Engineer: A site made largely of β-strands poses two chemical problems: backbone groups need hydrogen-bond partners, and a mixture of greasy and charged side chains needs suitable neighbours. Here it belongs to an endonuclease/exonuclease/phosphatase family protein from Paenibacillus.

The target sequence is: MHWCYGDNVIHEPEPGRMQKREYGIAILSKYKILSHQHYPLSSDESEQRGLLAAVLDADGINLHFYTTHLGLAQSERVEQVKEIINIVASHTMEPCIITGDFNAHPDSVEVASMSPAFCSAFADEHDAFTFPAGNAVETLDYIFVNHQSGNIEDRTVIHSSLASDHYPLAAKLLL

The starting 76-residue minibinder is: RRRRSRLAGLFPGLNPRKLPQKAIIWPPNGRILIFFAFPRKSGENSREFDPNLTEEEAQENFEEVLETFEEVLEKF

Backbone model:
Amino acid sequence: MHWCYGDNVIHEPEPGRMQKREYGIAILSKYKILSHQHYPLSSDESEQRGLLAAVLDADGINLHFYTTHLGLAQSERVEQVKEIINIVASHTMEPCIITGDFNAHPDSVEVASMSPAFCSAFADEHDAFTFPAGNAVETLDYIFVNHQSGNIEDRTVIHSSLASDHYPLAAKLLL
Amino acid sequence: RRRRSRLAGLFPGLNPRKLPQKAIIWPPNGRILIFFAFPRKSGENSREFDPNLTEEEAQENFEEVLETFEEVLEKF
């Protein structure tokens, strides 16, 4: 099994420890990770945000996989999505998957700007609510795919509050 | 917590203190399963990283993510 990690926030070690406390985003994969890169996103005076990119060897196909967690202010997210689109633009002729907590509703300008290059795996699901777990009434979390990612065979929101106050998402696709 | 996920130890060298905020990629049966999950947020204001998160809380939350993922694998 393979993994990569992108630091968004680094704090000093706990008392009596040497290891710094890191908070960020990760990609865990059964596919070999050929390369990875973490991109800081424009974050004003708020918590630093980032985009983690990995190129996966999906049985001989280069799969460009991304994950992010966007800021809480809309003006910040609009800029962050613009930066994401610019970062991924050189790979959009290959399979690209962008996942994340976008902190934005499906009808927001920032989510709309992912189109037409990317489409949510849940675009046709009128009740794909992810937040808050236990009584979800908002969609804040997405799996975006491009045309080159092939067909989405299945998708589901995992109604579990065990690990988080957001519901996990799952999608199954054939490249 | 009495039960370990069967997936524990599949990610050698992963430090729980670096807790992944998102994303597991798993290829069941020649398909690609994308599982996107988050760590537990602590405190009522979950907008930002909690600097008081202990190593034990981080480890427990990672095991909870893996447990949830294992249940999804059984369905897919």

Analyst: All structures here are computer models, and effects on binding are predicted from them rather than measured. The binder pairs two strands with the target's, while its loops and helix add contacts. Each variant is made from, and compared with, the baseline, the best design so far.

Engineer: Binder loop residue F11 rests against target M1, W3 and L28. What does F11E do?

Analyst: Predicted binding is reduced, and the variant cannot be placed reliably. A carboxylate is probably a poor substitute for a ring among those nonpolar groups.

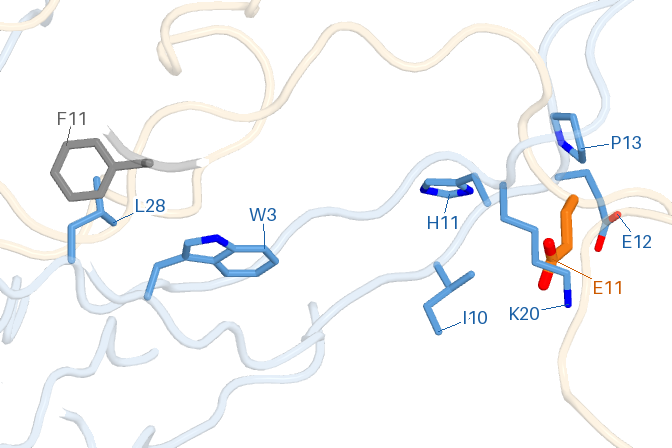
F11E overlaid on the baseline pose near target W3 and L28, with the old side chain gray, the new one orange and target residues blue. These views use one predicted model apiece and draw its polar contacts as dashes; the description keeps to bonds found in a majority of the models.

Engineer: What about I25Q, R31H and N61I together? On the binder's strands, I25 touches target S29, Y31, L56 and F65, and R31 salt-bridges target E153. Helix residue N61 hydrogen-bonds to the backbone of target A163.

Analyst: This variant ranks far worse, with no dependable pose. Putting an amide in a greasy patch, losing a salt bridge and removing a hydrogen bond could each contribute.

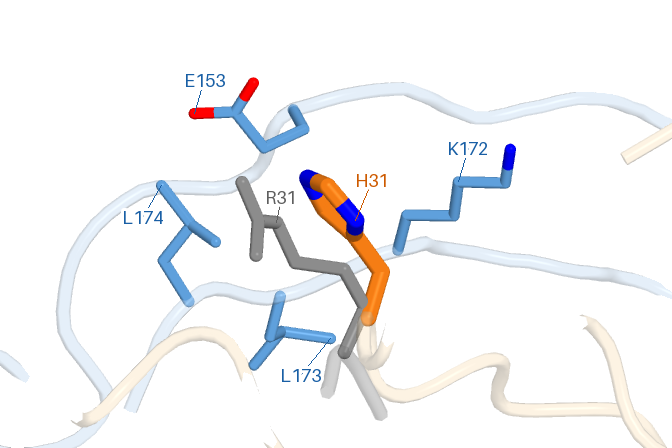
R31H beside target E153, K172, L173 and L174.

Engineer: Binder loop residue R47 touches target L72, and its backbone bonds to target R49. How does R47Y fare?

Analyst: It is a poorer predicted binder. Its placement is uncertain, so the contacts cannot explain why.

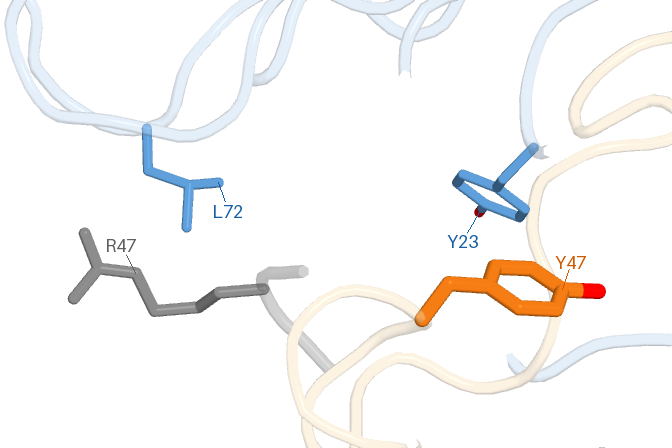
R47Y overlaid on the baseline pose near target Y23 and L72.

Engineer: I24, in the binder's first strand, lies against target L28. And I24F?

Analyst: Predicted binding is essentially unchanged, so isoleucine stays. The ring meets the same leucine, suggesting that extra bulk is tolerated but adds little.

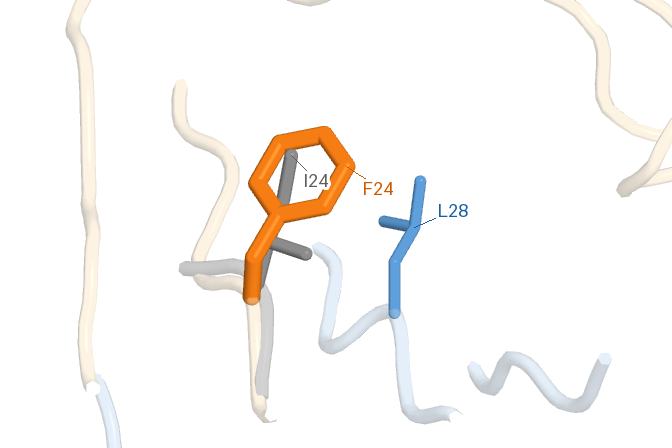
I24F beside target L28.

Engineer: Take P27A, F38H and E55L. Strand residue P27 contacts target K30 and Y31, strand residue F38 contacts target D141 and H166, and helix residue E55 pairs with target R17.

Analyst: The variant ranks about the same and is not kept. Histidine hydrogen-bonds to target D101, D141 and H166, while alanine only grazes target K30 and leucine gives up the salt bridge. Gains and losses may cancel.

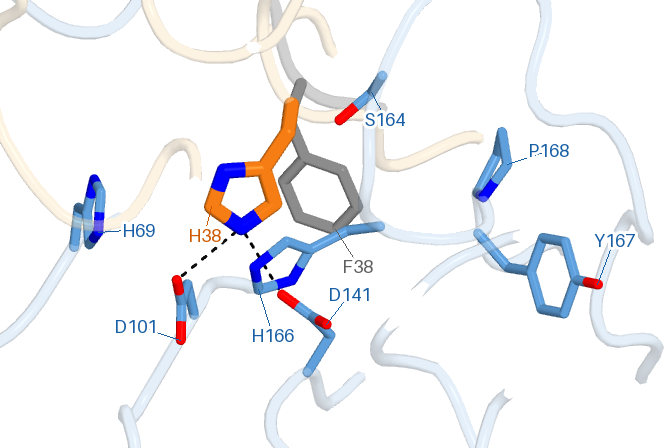
F38H among target H69, D101, D141 and H166.

Engineer: What of I34V, F35I and T54Y? In the second strand, I34 nestles among target F65, I97, I143 and L173, and F35 meets target P168. Loop residue T54 brushes target E14.

Analyst: The combination is computed to be unfavorable, and its pose is uncertain. Valine may underfill the hydrophobic cluster, but that change is not isolated.

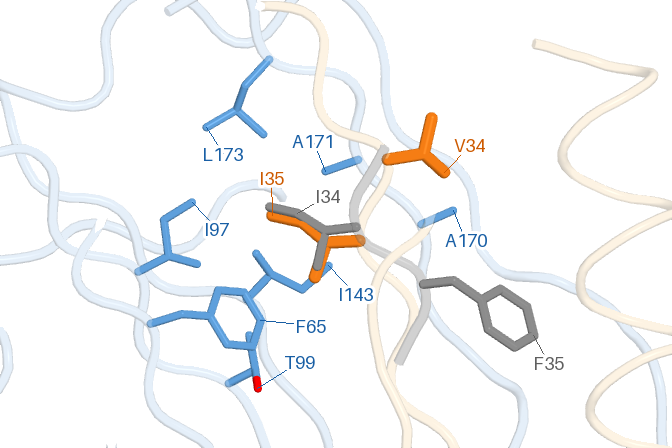
I34V and F35I with target F65, I97, I143 and L173.

Engineer: Along that strand, F36 contacts target T99, G100 and D141 and pairs its backbone with target L169. What happens with F36D?

Analyst: The modelled interface deteriorates sharply, leaving no reliable pose. Aspartate likely sacrifices nonpolar packing while bringing negative charge near target D141.

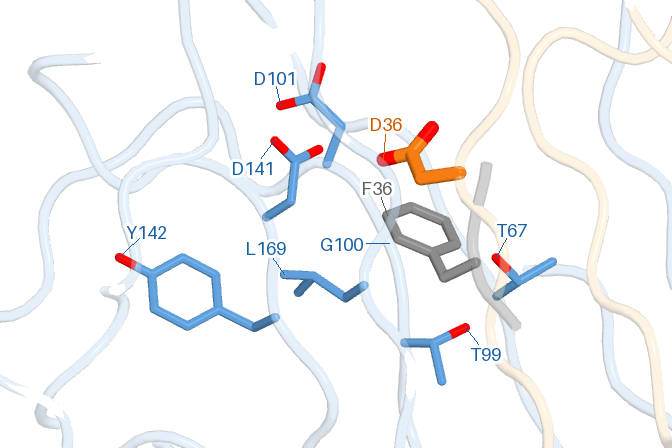
F36D near target T99, G100, D101 and D141.

Engineer: Binder loop residue L19 only skims target Y5. Does L19A matter?

Analyst: The ranking hardly moves, and the baseline stays. Alanine touches target Y5, I25 and A26, so the loop seems able to settle around a smaller group.

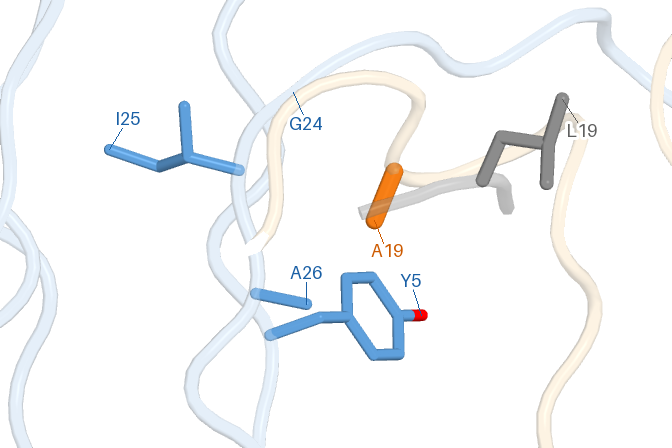
L19A with target Y5, G24, I25 and A26.

Engineer: The backbone of binder loop residue P12 hydrogen-bonds to target W3. What about P12N?

Analyst: Predicted binding is greatly reduced. No trustworthy pose shows why, though proline's ring may hold the loop in a shape that suits that bond.

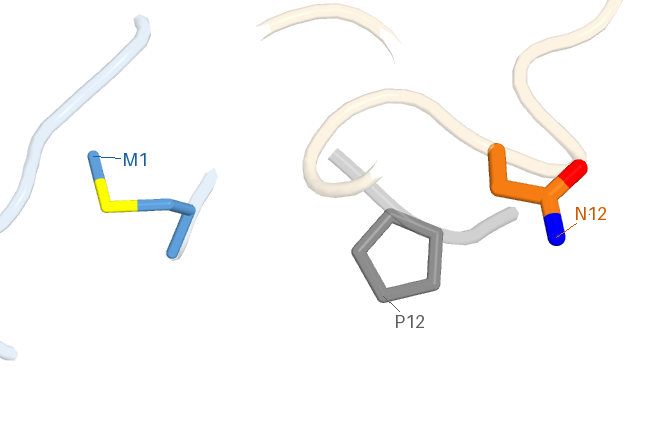
P12N overlaid on the baseline pose near target M1.

Engineer: Consider N15A, F35R and F36Y. Loop residue N15 grazes target Q19, while the two strand rings meet target P168 and the patch around target G100, respectively.

Analyst: That ranks worse, without a reliable placement. Added charge and a hydroxyl may disrupt the strand's packing, although the effects cannot be separated.

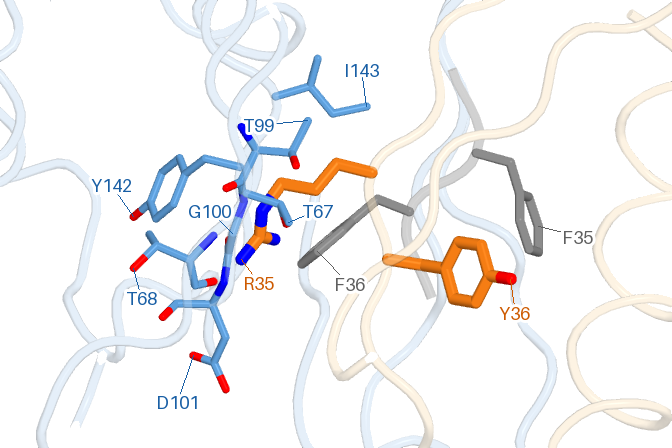
F36Y and F35R overlaid on the baseline pose near target T99, G100 and D101.

Engineer: How about P20D, N52D and T68I? In the loops, P20 touches target A26 and N52 has no steady partner. Helix residue T68 lightly contacts target L162 and its neighbours.

Analyst: The modelled interface improves, and this becomes the baseline. Binder D20 pairs its backbone with target G24 and hydrogen-bonds to target H69. Binder D52 salt-bridges target R17 and R21, and binder I68 leans on target L162. Any might help: a backbone NH that proline lacks, a complementary charge or a greasier contact.

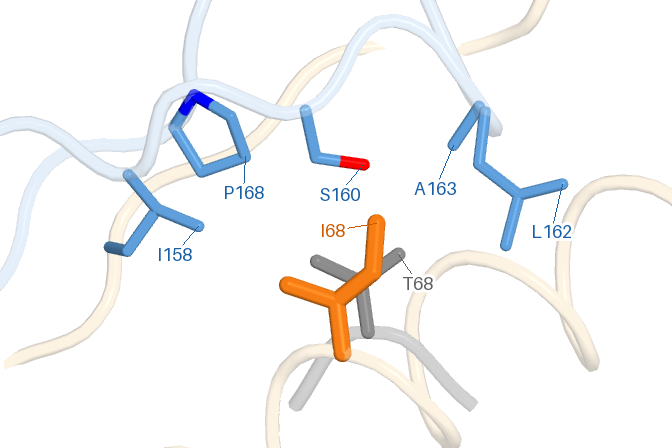
T68I near target I158, L162, A163 and P168.

Engineer: Now F36L, F38K and P51E. Binder F36 still sits by target T99, G100 and D141, binder F38 meets target D101, D141 and H166, and loop residue P51 touches target R21 and Y23.

Analyst: This is a better predicted binder, so all three carry forward. Leucine keeps the backbone pairing and contacts target T99, G100 and L169. Lysine salt-bridges target D101 and hydrogen-bonds to target H69, while glutamate finds no steady partner. Plausibly, position 36 needs nonpolar bulk without requiring a ring, and a positive charge at 38 suits its acidic surroundings.

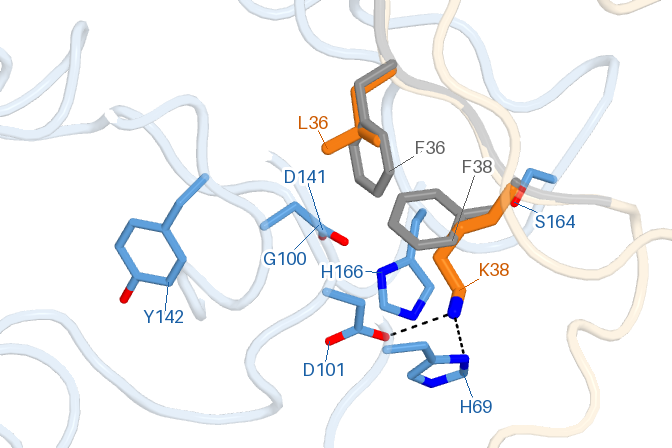
F36L and F38K among target H69, G100, D101 and H166.

Engineer: What do F11A, P27S and F35H do? The old residues touch target M1, W3 and L28, target K30 and Y31, and target P168, respectively.

Analyst: They are computed to be strongly unfavorable together. Alanine retains only target L28, serine just brushes target Y31, and histidine scarcely reaches target P168 and L169. Thinner packing across three patches is the likely cause.

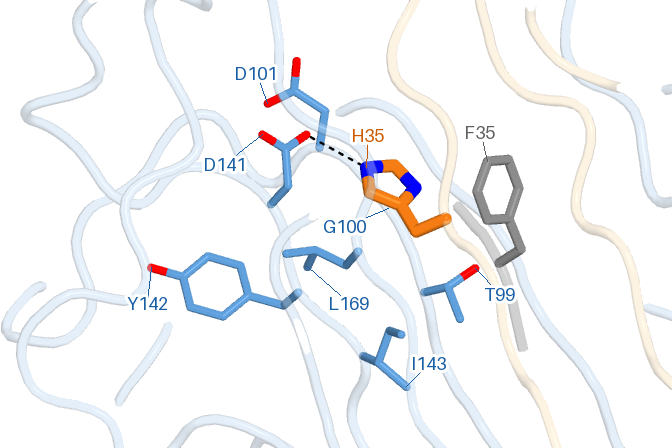
F35H with target T99, D141, Y142 and L169.

Engineer: And L14I, Q21K and N45D? Loop residue L14 contacts target W3 and L28, and loop residue N45 grazes target L72. Strand residue Q21 hydrogen-bonds to target T67 and the backbones of target T68 and D101.

Analyst: The result is a much poorer predicted binder. Isoleucine keeps both partners, and aspartate has no steady one. Lysine gains a salt bridge to target D101 but loses those three hydrogen bonds, and binder K38 loses its bond to target H69. Glutamine both donates and accepts hydrogen bonds, so its replacement is the main suspect, though untested alone.

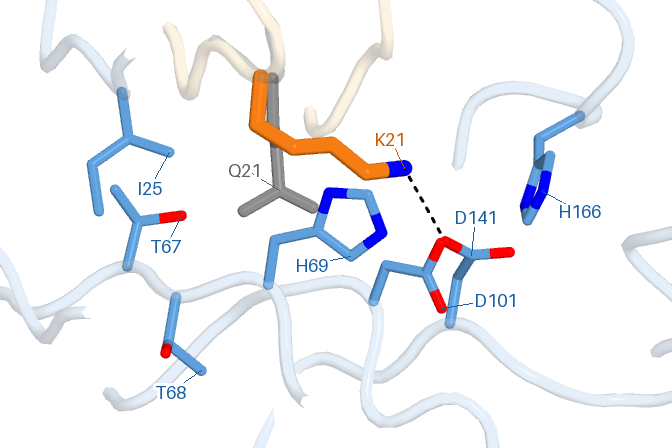
Q21K among target T67, T68, H69 and D101.

Engineer: Binder K22, in the first strand, makes only glancing contact with target A26 and L28. What does K22A give?

Analyst: Predicted binding is improved, and alanine joins the baseline. Its own contacts remain slight, but binder L19 now meets target A26, and binder A23 meets target T67, while some other contacts lapse. The strand may seat better, though the contacts give no clear explanation.

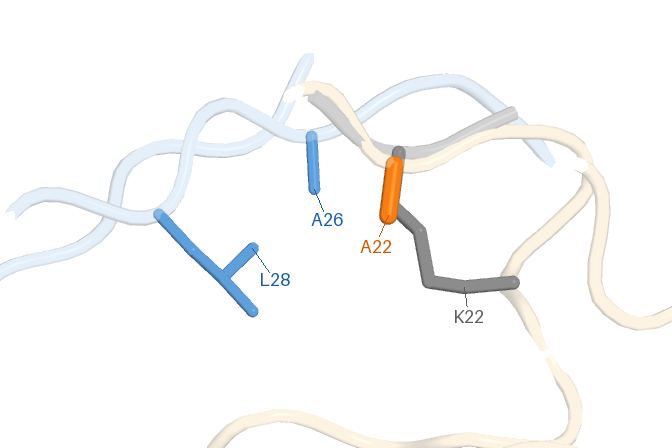
K22A beside target A26 and L28.

Engineer: What about K18Y, A23I and I25L? Loop residue K18 salt-bridges target E22. In the first strand, A23 touches target F65 and T67, and binder I25 sits against target S29, Y31, L56 and F65.

Analyst: The modelled interface deteriorates. Tyrosine keeps the backbone bonds but loses the salt bridge, and both strand positions retain their partners. The missing charge may be responsible, or the new aliphatic shapes may fit less well.

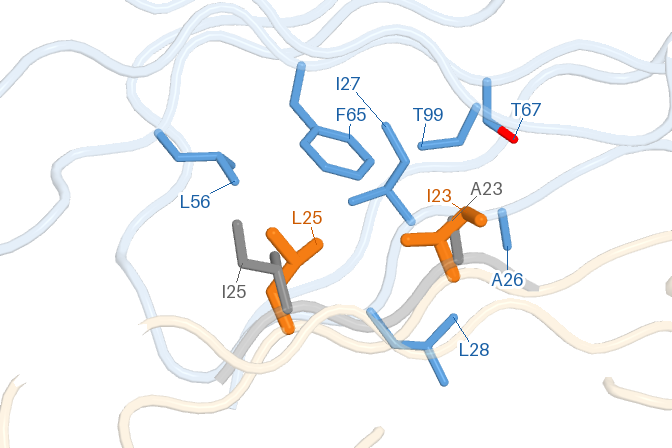
I25L and A23I near target L28, L56, F65 and T67.

Engineer: Binder P28, also in the first strand, has no steady target contact. How does P28V fare?

Analyst: It ranks better and is kept. Valine has no steady partner either, so direct contacts do not explain this. It generally suits strands better than proline, which may help the local backbone.

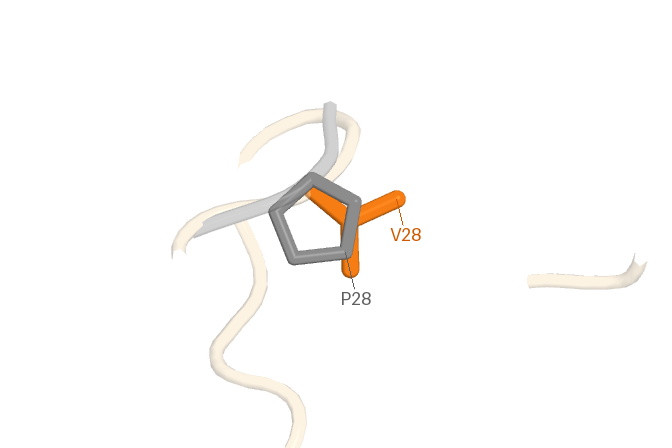
P28V, with no target residue close enough to be drawn.

Engineer: Which design is best overall?

Analyst: That variant, carrying P20D, K22A, P28V, F36L, F38K, P51E, N52D and T68I. It ranks far better than the start, and its interface is confidently predicted.

Its sequence is: RRRRSRLAGLFPGLNPRKLDQAAIIWPVNGRILIFLAKPRKSGENSREFDEDLTEEEAQENFEEVLEIFEEVLEKF

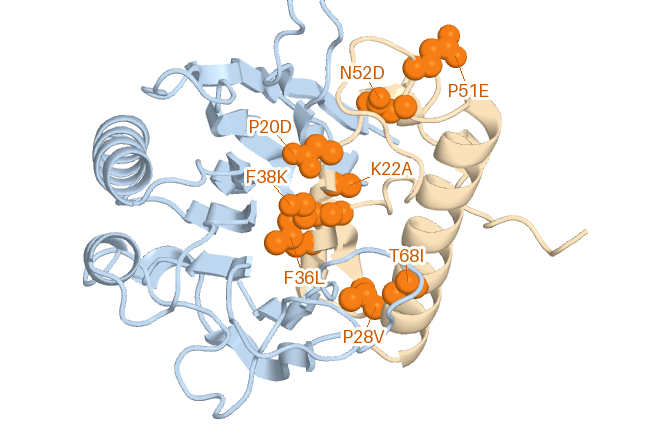
The final complex, with the target pale blue, the binder pale orange and side chains that differ from the start as orange spheres.

Engineer: What does this target want from a binder?

Analyst: The predictions favor two strands paired with the target's backbone and carrying nonpolar side chains: binder A23, I25 and I34 around target F65, binder F35 on target P168, and binder L36 by target G100. They also favor the binder's F11 ring and P12 near target W3, with alanine at 22 and valine at 28.

The preferred polar residues have specific partners: binder K18 with target E22, binder D20 with target H69, binder Q21 with target T67 and nearby backbone, and binder K38 with target D101. Those preferences, like most along the strands, rest on grouped changes and are less certain.

The predictions argue against acids at binder positions 11 and 36, asparagine at 12 and tyrosine at 47. More tentatively, they discourage thinning several packing contacts at once, or trading glutamine's hydrogen bonds at 21 for one more salt bridge.